The target is a tetratricopeptide repeat protein.

Target sequence: MAAKPLPPEIAEAFQAHTLRARTAWKAGDIAAAEADYLAAWALLPEPKLAYDRAQSMTGGLVKFFRDTHQPAKARPWLERMREAYGPADGTGHVEFMAATVDHEAGDLDAAYRGFHAQYQRFKKRPFEGEDPKYLAFYLKRASGG

Starting minibinder sequence: MTEEEIQFLVNKVREAIEFGQSDAKELLKKLKKEIEKYVKENKSPKAAEFYFRVKGERIELKKLLEVVKEEKQ

This is the structural model for those sequences.
Amino acid sequence: MAAKPLPPEIAEAFQAHTLRARTAWKAGDIAAAEADYLAAWALLPEPKLAYDRAQSMTGGLVKFFRDTHQPAKARPWLERMREAYGPADGTGHVEFMAATVDHEAGDLDAAYRGFHAQYQRFKKRPFEGEDPKYLAFYLKRASGG
Amino acid sequence: MTEEEIQFLVNKVREAIEFGQSDAKELLKKLKKEIEKYVKENKSPKAAEFYFRVKGERIELKKLLEVVKEEKQ
């Protein structure tokens, strides 16, 4: 079933929340940013996973908690992200993100195994456009460094 | 790019705009180039249908990016 667009009134409120969240994040108010991102998620109609915004929101919340040094909070969002992308995620994006969360949590052996699995399937493609530290970490570890 | 890879790029642009994590303008340019290349290389009704769907998504993402840029002024 193709993902559904948000009804216009919901889309407007959703965008207002994500814009406020980004402003709060830039100002360093992590709690306010989190509250506004979660408010946007709450606006998705049920079933939330029927909407294409579920993929971007789940992936984005993983990034938010990862990059605000809350990897434990990112992990439930990784599970929601797996559901949103489906079990066969053919791009490897979910498992790449899981490896980045492991990396930021300090679980470097797990991060390496995850990145290695993605590199074997797709080479550098999952790393493109991402923080270059992840490919650098992987290549150094793969070469025995 | 495959259809799956192009859809991934769409999702990546949306994440970038809504969570401010990368240069969405450059990604939007890449998305346009890749869907145009895809439809040229896959001349079928299915490929054309995919092209128009992604084109519509890109238009909406451009609008969202403009809103975000106004908030940054």
């Amino acid at each position: 079933m193709a993902a559904k667009p948000l009804p216009p009134e919901i889309a407007e409120a959703f965008q207002a929340h994500t814009l406020r969240a980004r402003t709060a994040w830039k100002a360093g108010d992590i709690a306010a940013a989190e509250a506004d991102y979660l408010a946007a998620w709450a606006l998705l109609p049920e079933p939330k996973l029927a909407y294409d915004r579920a993929q971007s929101m789940t992936g984005g919340l993983v990034k938010f908690f990862r990059d605000t040094h809350q990897p434990a909070k990112a992990r439930p969002w990784l599970e929601r992200m797996r559901e949103a992308y489906g079990p066969a995620d053919g791009t490897g994006h979910v498992e790449f993100m899981a490896a980045t969360v492991d990396h930021e949590a300090g679980d470097l052996d797990a991060a390496y195994r995850g990145f290695h699995a993605q590199y074997q399937r797709f080479k550098k493609r999952p790393f493109e456009g991402e923080d270059p530290k992840y490919l650098a970490f992987y290549l150094k570890r793969a070469s025995g460094g | 790019m495959t259809e799956e890879e192009i859809q991934f790029l769409v999702n990546k642009v949306r994440e970038a705009i809504e969570f401010g994590q990368s240069d969405a303008k450059e990604l939007l340019k890449k998305l346009k180039k890749e869907i145009e290349k895809y439809v040229k290389e896959n001349k079928s009704p299915k490929a054309a249908e995919f092209y128009f769907r992604v084109k519509g998504e890109r238009i909406e993402l451009k609008k969202l990016l403009e809103v975000v840029k106004e908030e940054k002024q």

All structures and binding effects here are computed predictions, so experiments might show something different.

Would adopting Glu4Arg, Val68Ile and Lys72Leu improve on the baseline, our starting binder? No, the prediction is a lateral change, and the baseline stands. Leu72 rests against target Arg22, replacing a lysine that sits near the like charges of target Arg22 and Lys26. Binder Ile68 keeps target Leu19 but loses Arg22, while binder Arg4 meets target Ala88. Gains and losses may cancel.

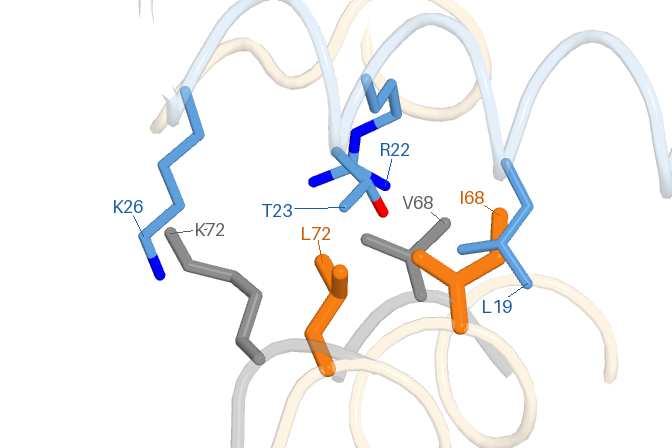
Lys72Leu and Val68Ile beside target Leu19, Arg22 and Lys26, with old side chains in gray, new ones in orange and target residues in blue. Only one of the repeated predictions is pictured each time, with dashes for its possible hydrogen bonds; some don't hold up in repeat predictions, and the text doesn't count them.

If Glu4Met, Phe19Lys and Gly20Glu were the only differences from the baseline, would binding remain the same? No, it is predicted to fall sharply. Phe19, on the binder's first helix, fills a largely nonpolar pocket formed by target Trp25, Tyr37, Met57, Gly60, Leu61 and Phe64. Burying a charged lysine there is plausibly costly, but the variant cannot be placed reliably, and the other substitutions may contribute.

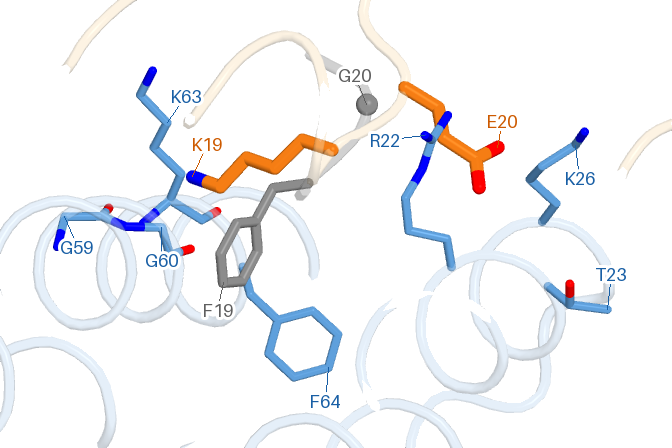
Phe19Lys and Gly20Glu, laid onto the baseline's pose, near target Arg22, Gly60 and Phe64.

How does a variant with Glu18Pro and Phe19Val compare with the baseline? It is predicted to underperform, and its position on the target is uncertain. Proline cannot reproduce binder Glu18's salt bridge to target Arg53 and tends to disrupt helices, while valine would fill less of the pocket than phenylalanine. Either could explain the loss.

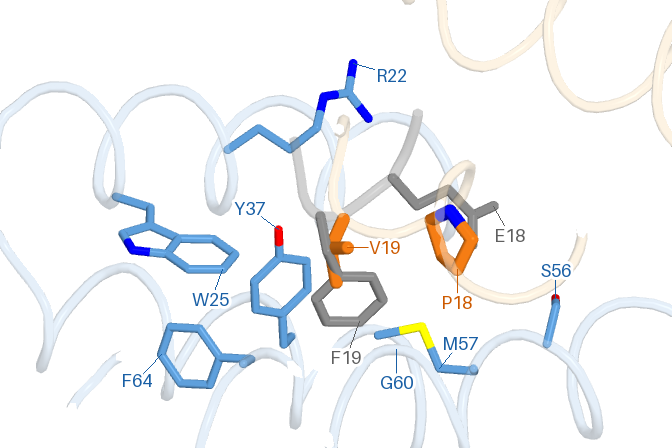
Glu18Pro and Phe19Val with target Arg22, Trp25, Tyr37 and Met57.

What verdict describes the predicted binding consequence of Glu15His with Val68Leu? Decline, and a large one. Binder Glu15 lies against target Ser56 and Gly59 and forms a salt bridge with target Lys63, which a mostly neutral histidine would probably forfeit. No dependable pose emerges, however, and a contribution from binder Leu68 cannot be excluded.

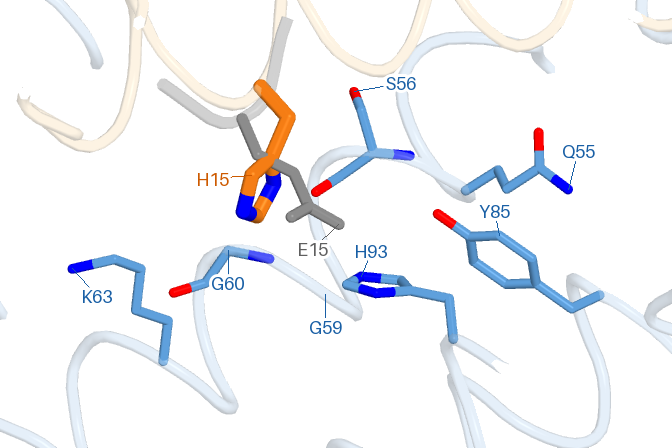
Glu15His among target Ser56, Gly59, Lys63 and His93.

Would the binder bind better or worse after Phe8Met? Better, according to the prediction, and this variant becomes the baseline. Met8, on the first helix, keeps the ring's contacts with target Thr91 and His93 and adds target Tyr85, to which binder Asn11 now forms a hydrogen bond. A flexible nonpolar side chain may follow this surface more easily than a rigid ring.

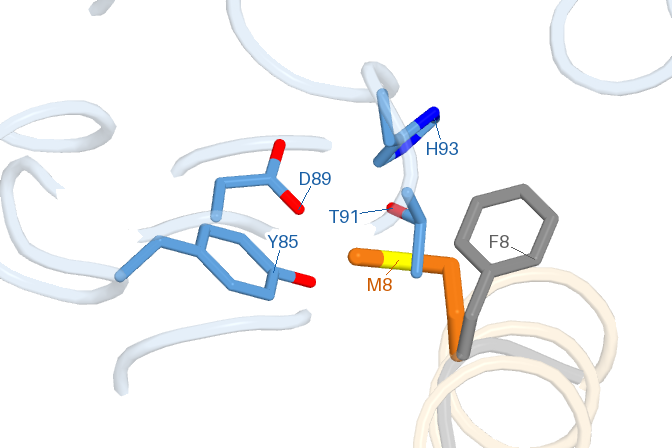
Phe8Met beside target Tyr85, Thr91 and His93.

Would swapping the baseline for a variant with Lys12Tyr, Arg14Asp and Glu71Arg improve our hit? No, a major setback is predicted. Binder Tyr12 keeps a hydrogen bond to the target backbone at Pro126, but loses lysine's backbone bond at target Glu128 and its salt bridge to target Glu130. Binder Asp14 leaves target Arg53, binder Arg71 lacks the old hydrogen bond to target Thr23, and the whole pose moves. No single substitution can be blamed.

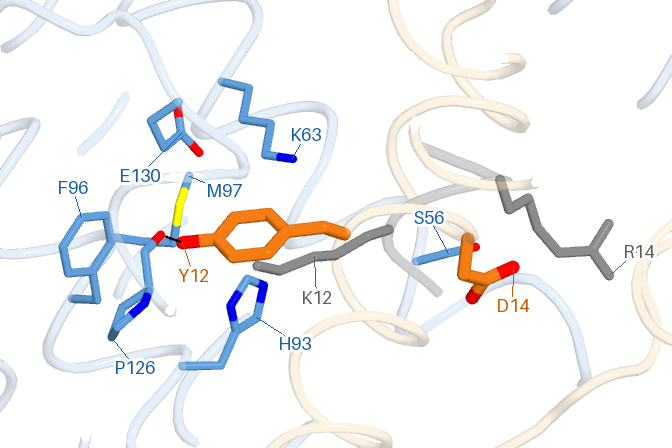
Lys12Tyr and Arg14Asp with target Ser56, His93, Pro126 and Glu130.

If Lys12Arg were the only difference, would binding remain the same? No, it is expected to decrease. Arginine still touches target His93 and pairs with target Glu130, but the hydrogen bonds to the target backbone at Pro126 and Glu128 disappear. Positive charge alone seems insufficient, perhaps because lysine's compact tip fits these backbone groups better than arginine's broad one.

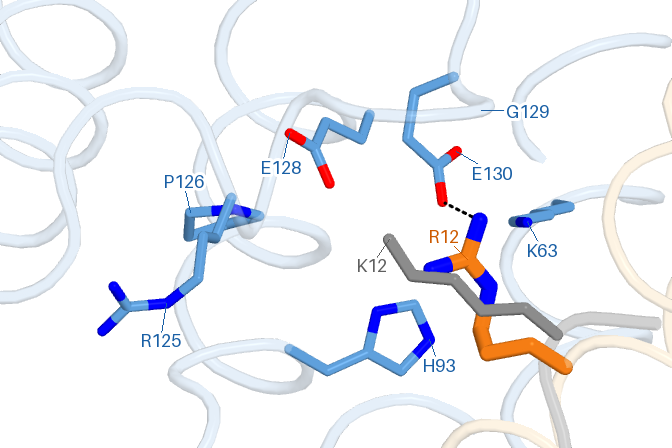
Lys12Arg near target His93, Pro126, Glu128 and Glu130.

How does Lys12Phe affect this binder? The variant is predicted to fall far short of the baseline. The ring retains contact with target His93 but can supply neither lysine's hydrogen bonds nor its salt bridge. Since arginine keeps the bridge and suffers less, both charge and hydrogen bonding probably matter here.

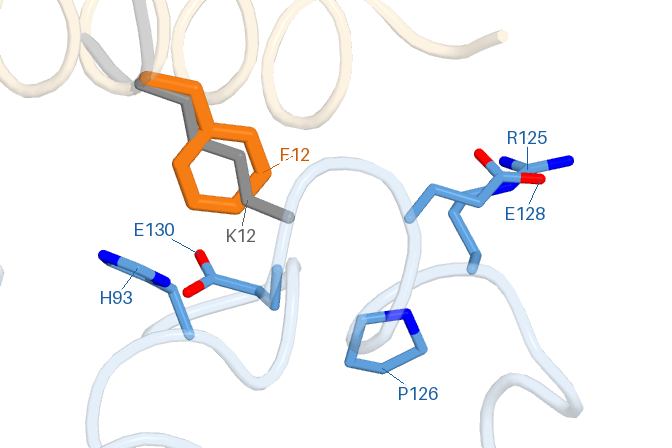
Lys12Phe near target His93, Pro126, Glu128 and Glu130.

What is the predicted effect of Glu4Thr on binding? Decline. Binder Glu4, early in the first helix, hydrogen bonds to the backbone of target Gly90, whereas Thr4 lies against target Thr91 and Phe122. Binder Met8 also loses target Tyr85 and His93, and binder Asn11 loses its bond to target Gln55. This rearrangement may cost more than its new contacts return.

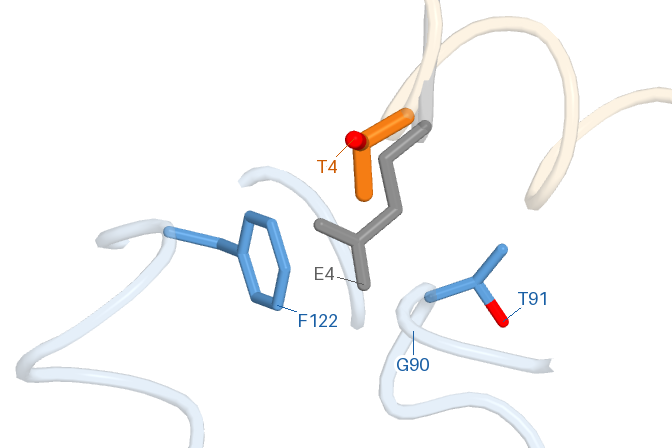
Glu4Thr, with the old binder laid onto the new pose, beside target Gly90, Thr91 and Phe122.

Would binding be better or worse after Met8Asn, Asn11Gly and Lys30Val? Worse, the prediction suggests. Binder Asn8 forms hydrogen bonds to target Gln55 and the Tyr85 backbone but gives up target Thr91 and His93. Binder Gly11 loses asparagine's hydrogen bonds and may loosen the helix, while Val30, on the binder's second helix, cannot keep the salt bridge to target Glu128. Their separate costs are unknown.

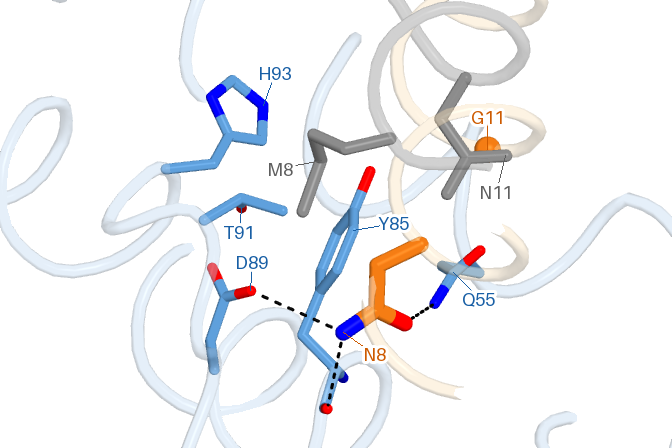
Met8Asn and Asn11Gly with target Gln55, Tyr85, Thr91 and His93.

Would trading the baseline for a variant with Arg14Gln and Leu27Ile help? No, it is predicted to be a sideways move, so neither substitution is kept. Binder Gln14 removes a positive charge near target Arg53 but sacrifices packing against that residue and target Ser56, possibly an even trade. Binder residue 27 has little contact with the target either way.

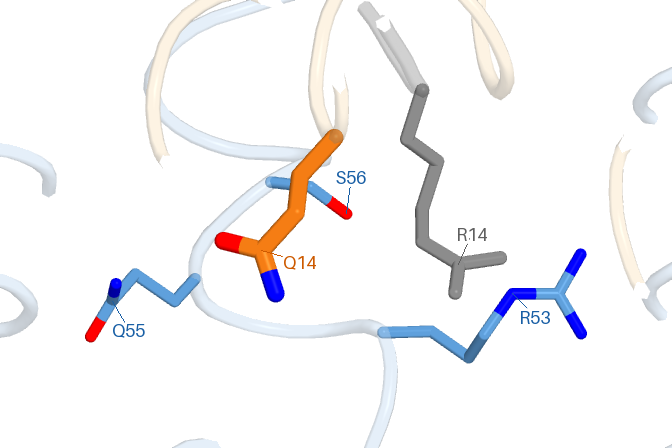
Arg14Gln beside target Arg53, Gln55 and Ser56.

With Phe19Gly as the only difference, would binding stay the same? No, predicted binding drops steeply. Glycine merely grazes target Arg22, Trp25 and Tyr37, and the ring's contacts with target Met57, Gly60, Leu61 and Phe64 are gone. This variant isolates the importance of binder Phe19, which most likely comes from burying nonpolar surface in the pocket.

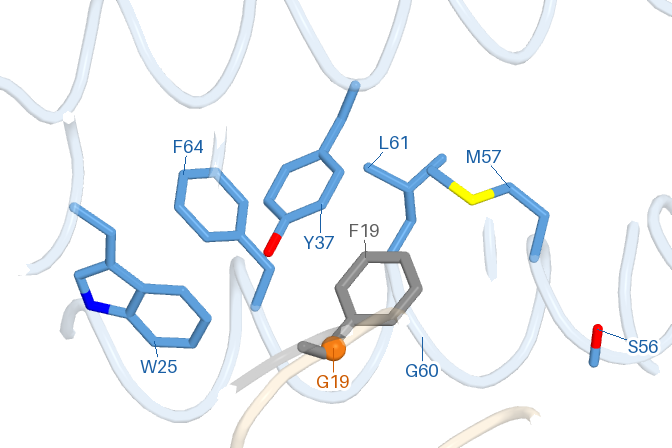
Phe19Gly among target Trp25, Tyr37, Met57 and Phe64.

How does Glu4Ala measure up against the baseline? It is predicted to outperform it, and becomes the new baseline. Alanine still touches target Gly90, giving up the backbone hydrogen bond there but removing a negative charge near target Asp89. Charge relief cannot be the whole explanation, since threonine offers it too. Alanine's small size and preference for helices may make the difference.

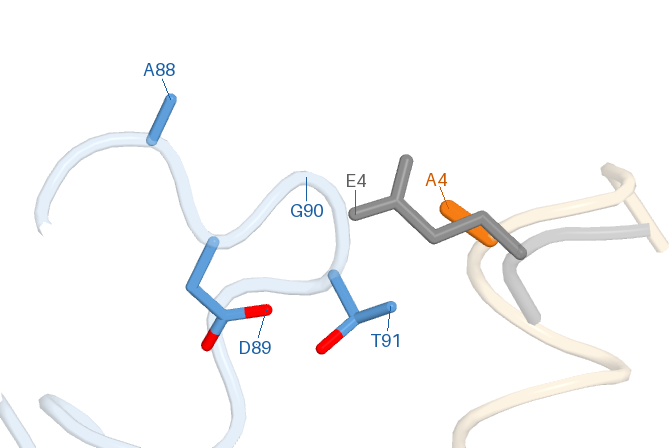
Glu4Ala beside target Asp89, Gly90 and Thr91.

Which word sums up the predicted binding consequence of Gly20Asp, Gln21Pro and Lys72Glu? Improvement, and all three enter the baseline. On the binder's third helix, a lysine near the like charge of target Lys26 gives way to a glutamate that pairs with target Arg22 and touches target Leu19. Binder Pro21 also settles against target Arg22, while binder Asp20 makes no lasting contact. The charge reversal is an appealing explanation, but it is not tested alone.

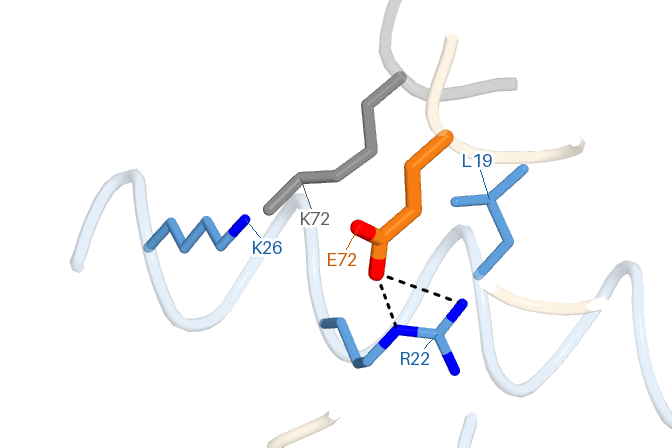
Lys72Glu with target Leu19, Arg22 and Lys26.

Would the binder bind better or worse after Met8Asn, Glu18Trp and Val68Gln? Neither: predicted binding is similar, and the baseline stays. Binder Trp18 lies along target Phe14, Gln15 and Thr18 but loses glutamate's salt bridges to target Arg22 and Arg53. New hydrogen bonds, from binder Asn8 to target His93 and from binder Gln68 to target Arg22, may compensate.

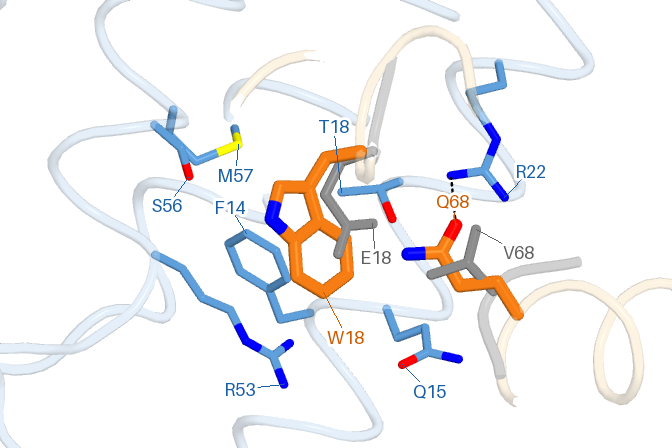
Glu18Trp and Val68Gln with target Phe14, Gln15, Arg22 and Arg53.

Would switching to a variant with Glu18Asp, Lys30Leu and Val67Ala improve our hit? No, the modelled change is lateral and is not adopted. The binder's shorter Asp18 keeps the salt bridge to target Arg53 but loses the one to target Arg22. Binder Leu30 drops the bridge to target Glu128, and binder residue 67 has little contact to lose. Those lost bridges appear dispensable in this setting.

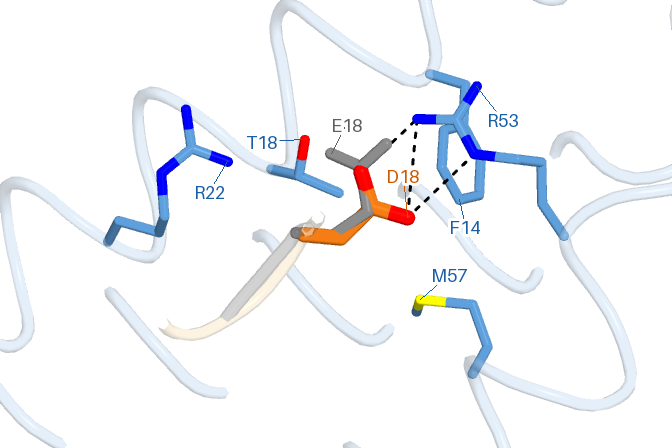
Glu18Asp beside target Thr18, Arg22 and Arg53.

If only Asn11Tyr and Glu71Ala separated a variant from the baseline, would binding remain the same? No, it is predicted to increase, and both substitutions are kept. Binder Tyr11 preserves contact with target Tyr85 and His93, adds target Thr91 and forms a hydrogen bond to target Asp89. Binder Ala71 only brushes target Gln15, where glutamate made fuller contact. Tyrosine's reach and hydroxyl could explain the gain, though the credit belongs to the pair.

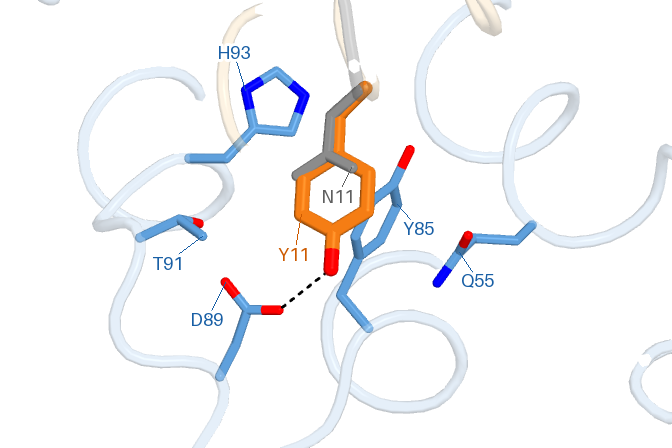
Asn11Tyr among target Tyr85, Asp89, Thr91 and His93.

How does Phe19Trp fare against the baseline? It is predicted to underperform badly, with no trustworthy placement on the target. Tryptophan is also aromatic, but its larger double ring may not fit between target Trp25, Tyr37, Met57 and Phe64. Without a reliable pose, that remains an inference.

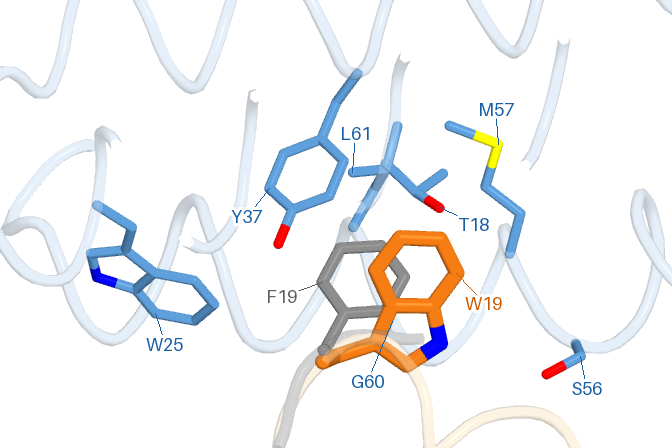
Phe19Trp with target Trp25, Tyr37, Met57 and Leu61.

What verdict captures the predicted binding effect of Tyr11Phe with Arg14Glu? Decline, a severe one that leaves the pose unresolved. Binder Phe11 lacks the hydroxyl that bonds to target Asp89, and binder Glu14 could bring a negative charge near target Asp52. Either might hurt, but the contacts cannot settle which.

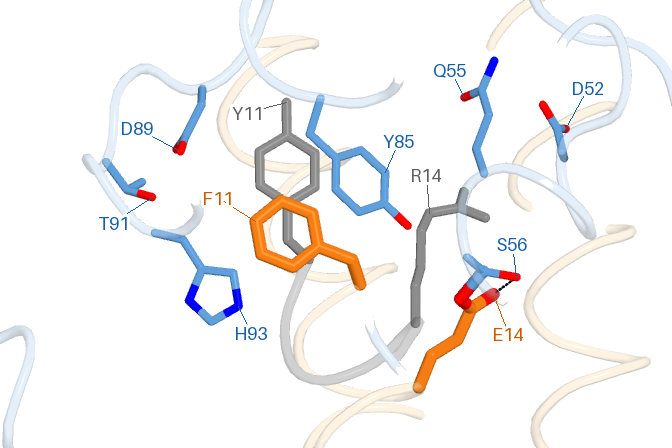
Tyr11Phe and Arg14Glu with target Asp52, Ser56, Tyr85 and Asp89.

The best design overall carries Glu4Ala, Phe8Met, Asn11Tyr, Gly20Asp, Gln21Pro, Glu71Ala and Lys72Glu. It is predicted to bind far better than the starting binder, with a confidently modelled interface.

Final sequence: MTEAEIQMLVYKVREAIEFDPSDAKELLKKLKKEIEKYVKENKSPKAAEFYFRVKGERIELKKLLEVVKEAEQ

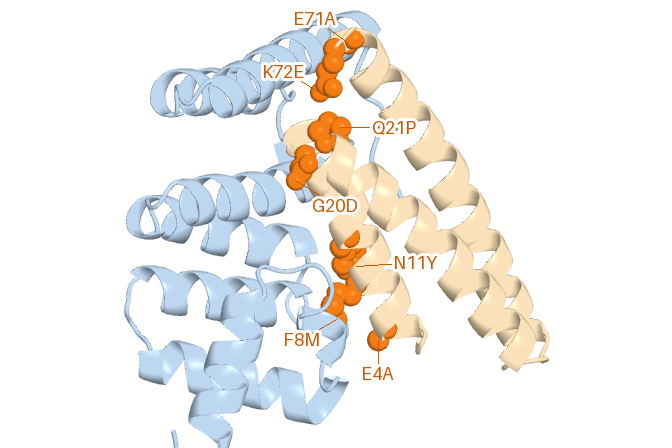
The whole final complex, with the target in pale blue, the binder in pale orange and side chains that differ from the start as orange spheres.

The predictions favor a binder whose first helix carries most of the interface. Its clearest needs are phenylalanine at position 19, filling the pocket around target Trp25, Tyr37 and Phe64, and lysine at 12, reaching target Glu130 and the nearby backbone. Single substitutions also support a small alanine at 4 and a flexible methionine at 8, along the target stretch from Gly90 to His93.

With less certainty, because the substitutions come in groups, the predictions favor binder Tyr11 bonding to target Asp89, binder Glu15 pairing with target Lys63, and binder Pro21 and Glu72 meeting target Arg22. Binder Glu18 pairs with target Arg22 and Arg53, yet variants with aspartate or tryptophan there hold their ground.

The substitutions to avoid are those that shrink, enlarge or charge binder residue 19, replace binder Lys12 even with arginine, or put threonine at 4. Combinations that remove binder Glu15 or the hydroxyl of binder Tyr11 also deserve caution. At the two main anchors, even a close chemical relative is predicted to weaken binding.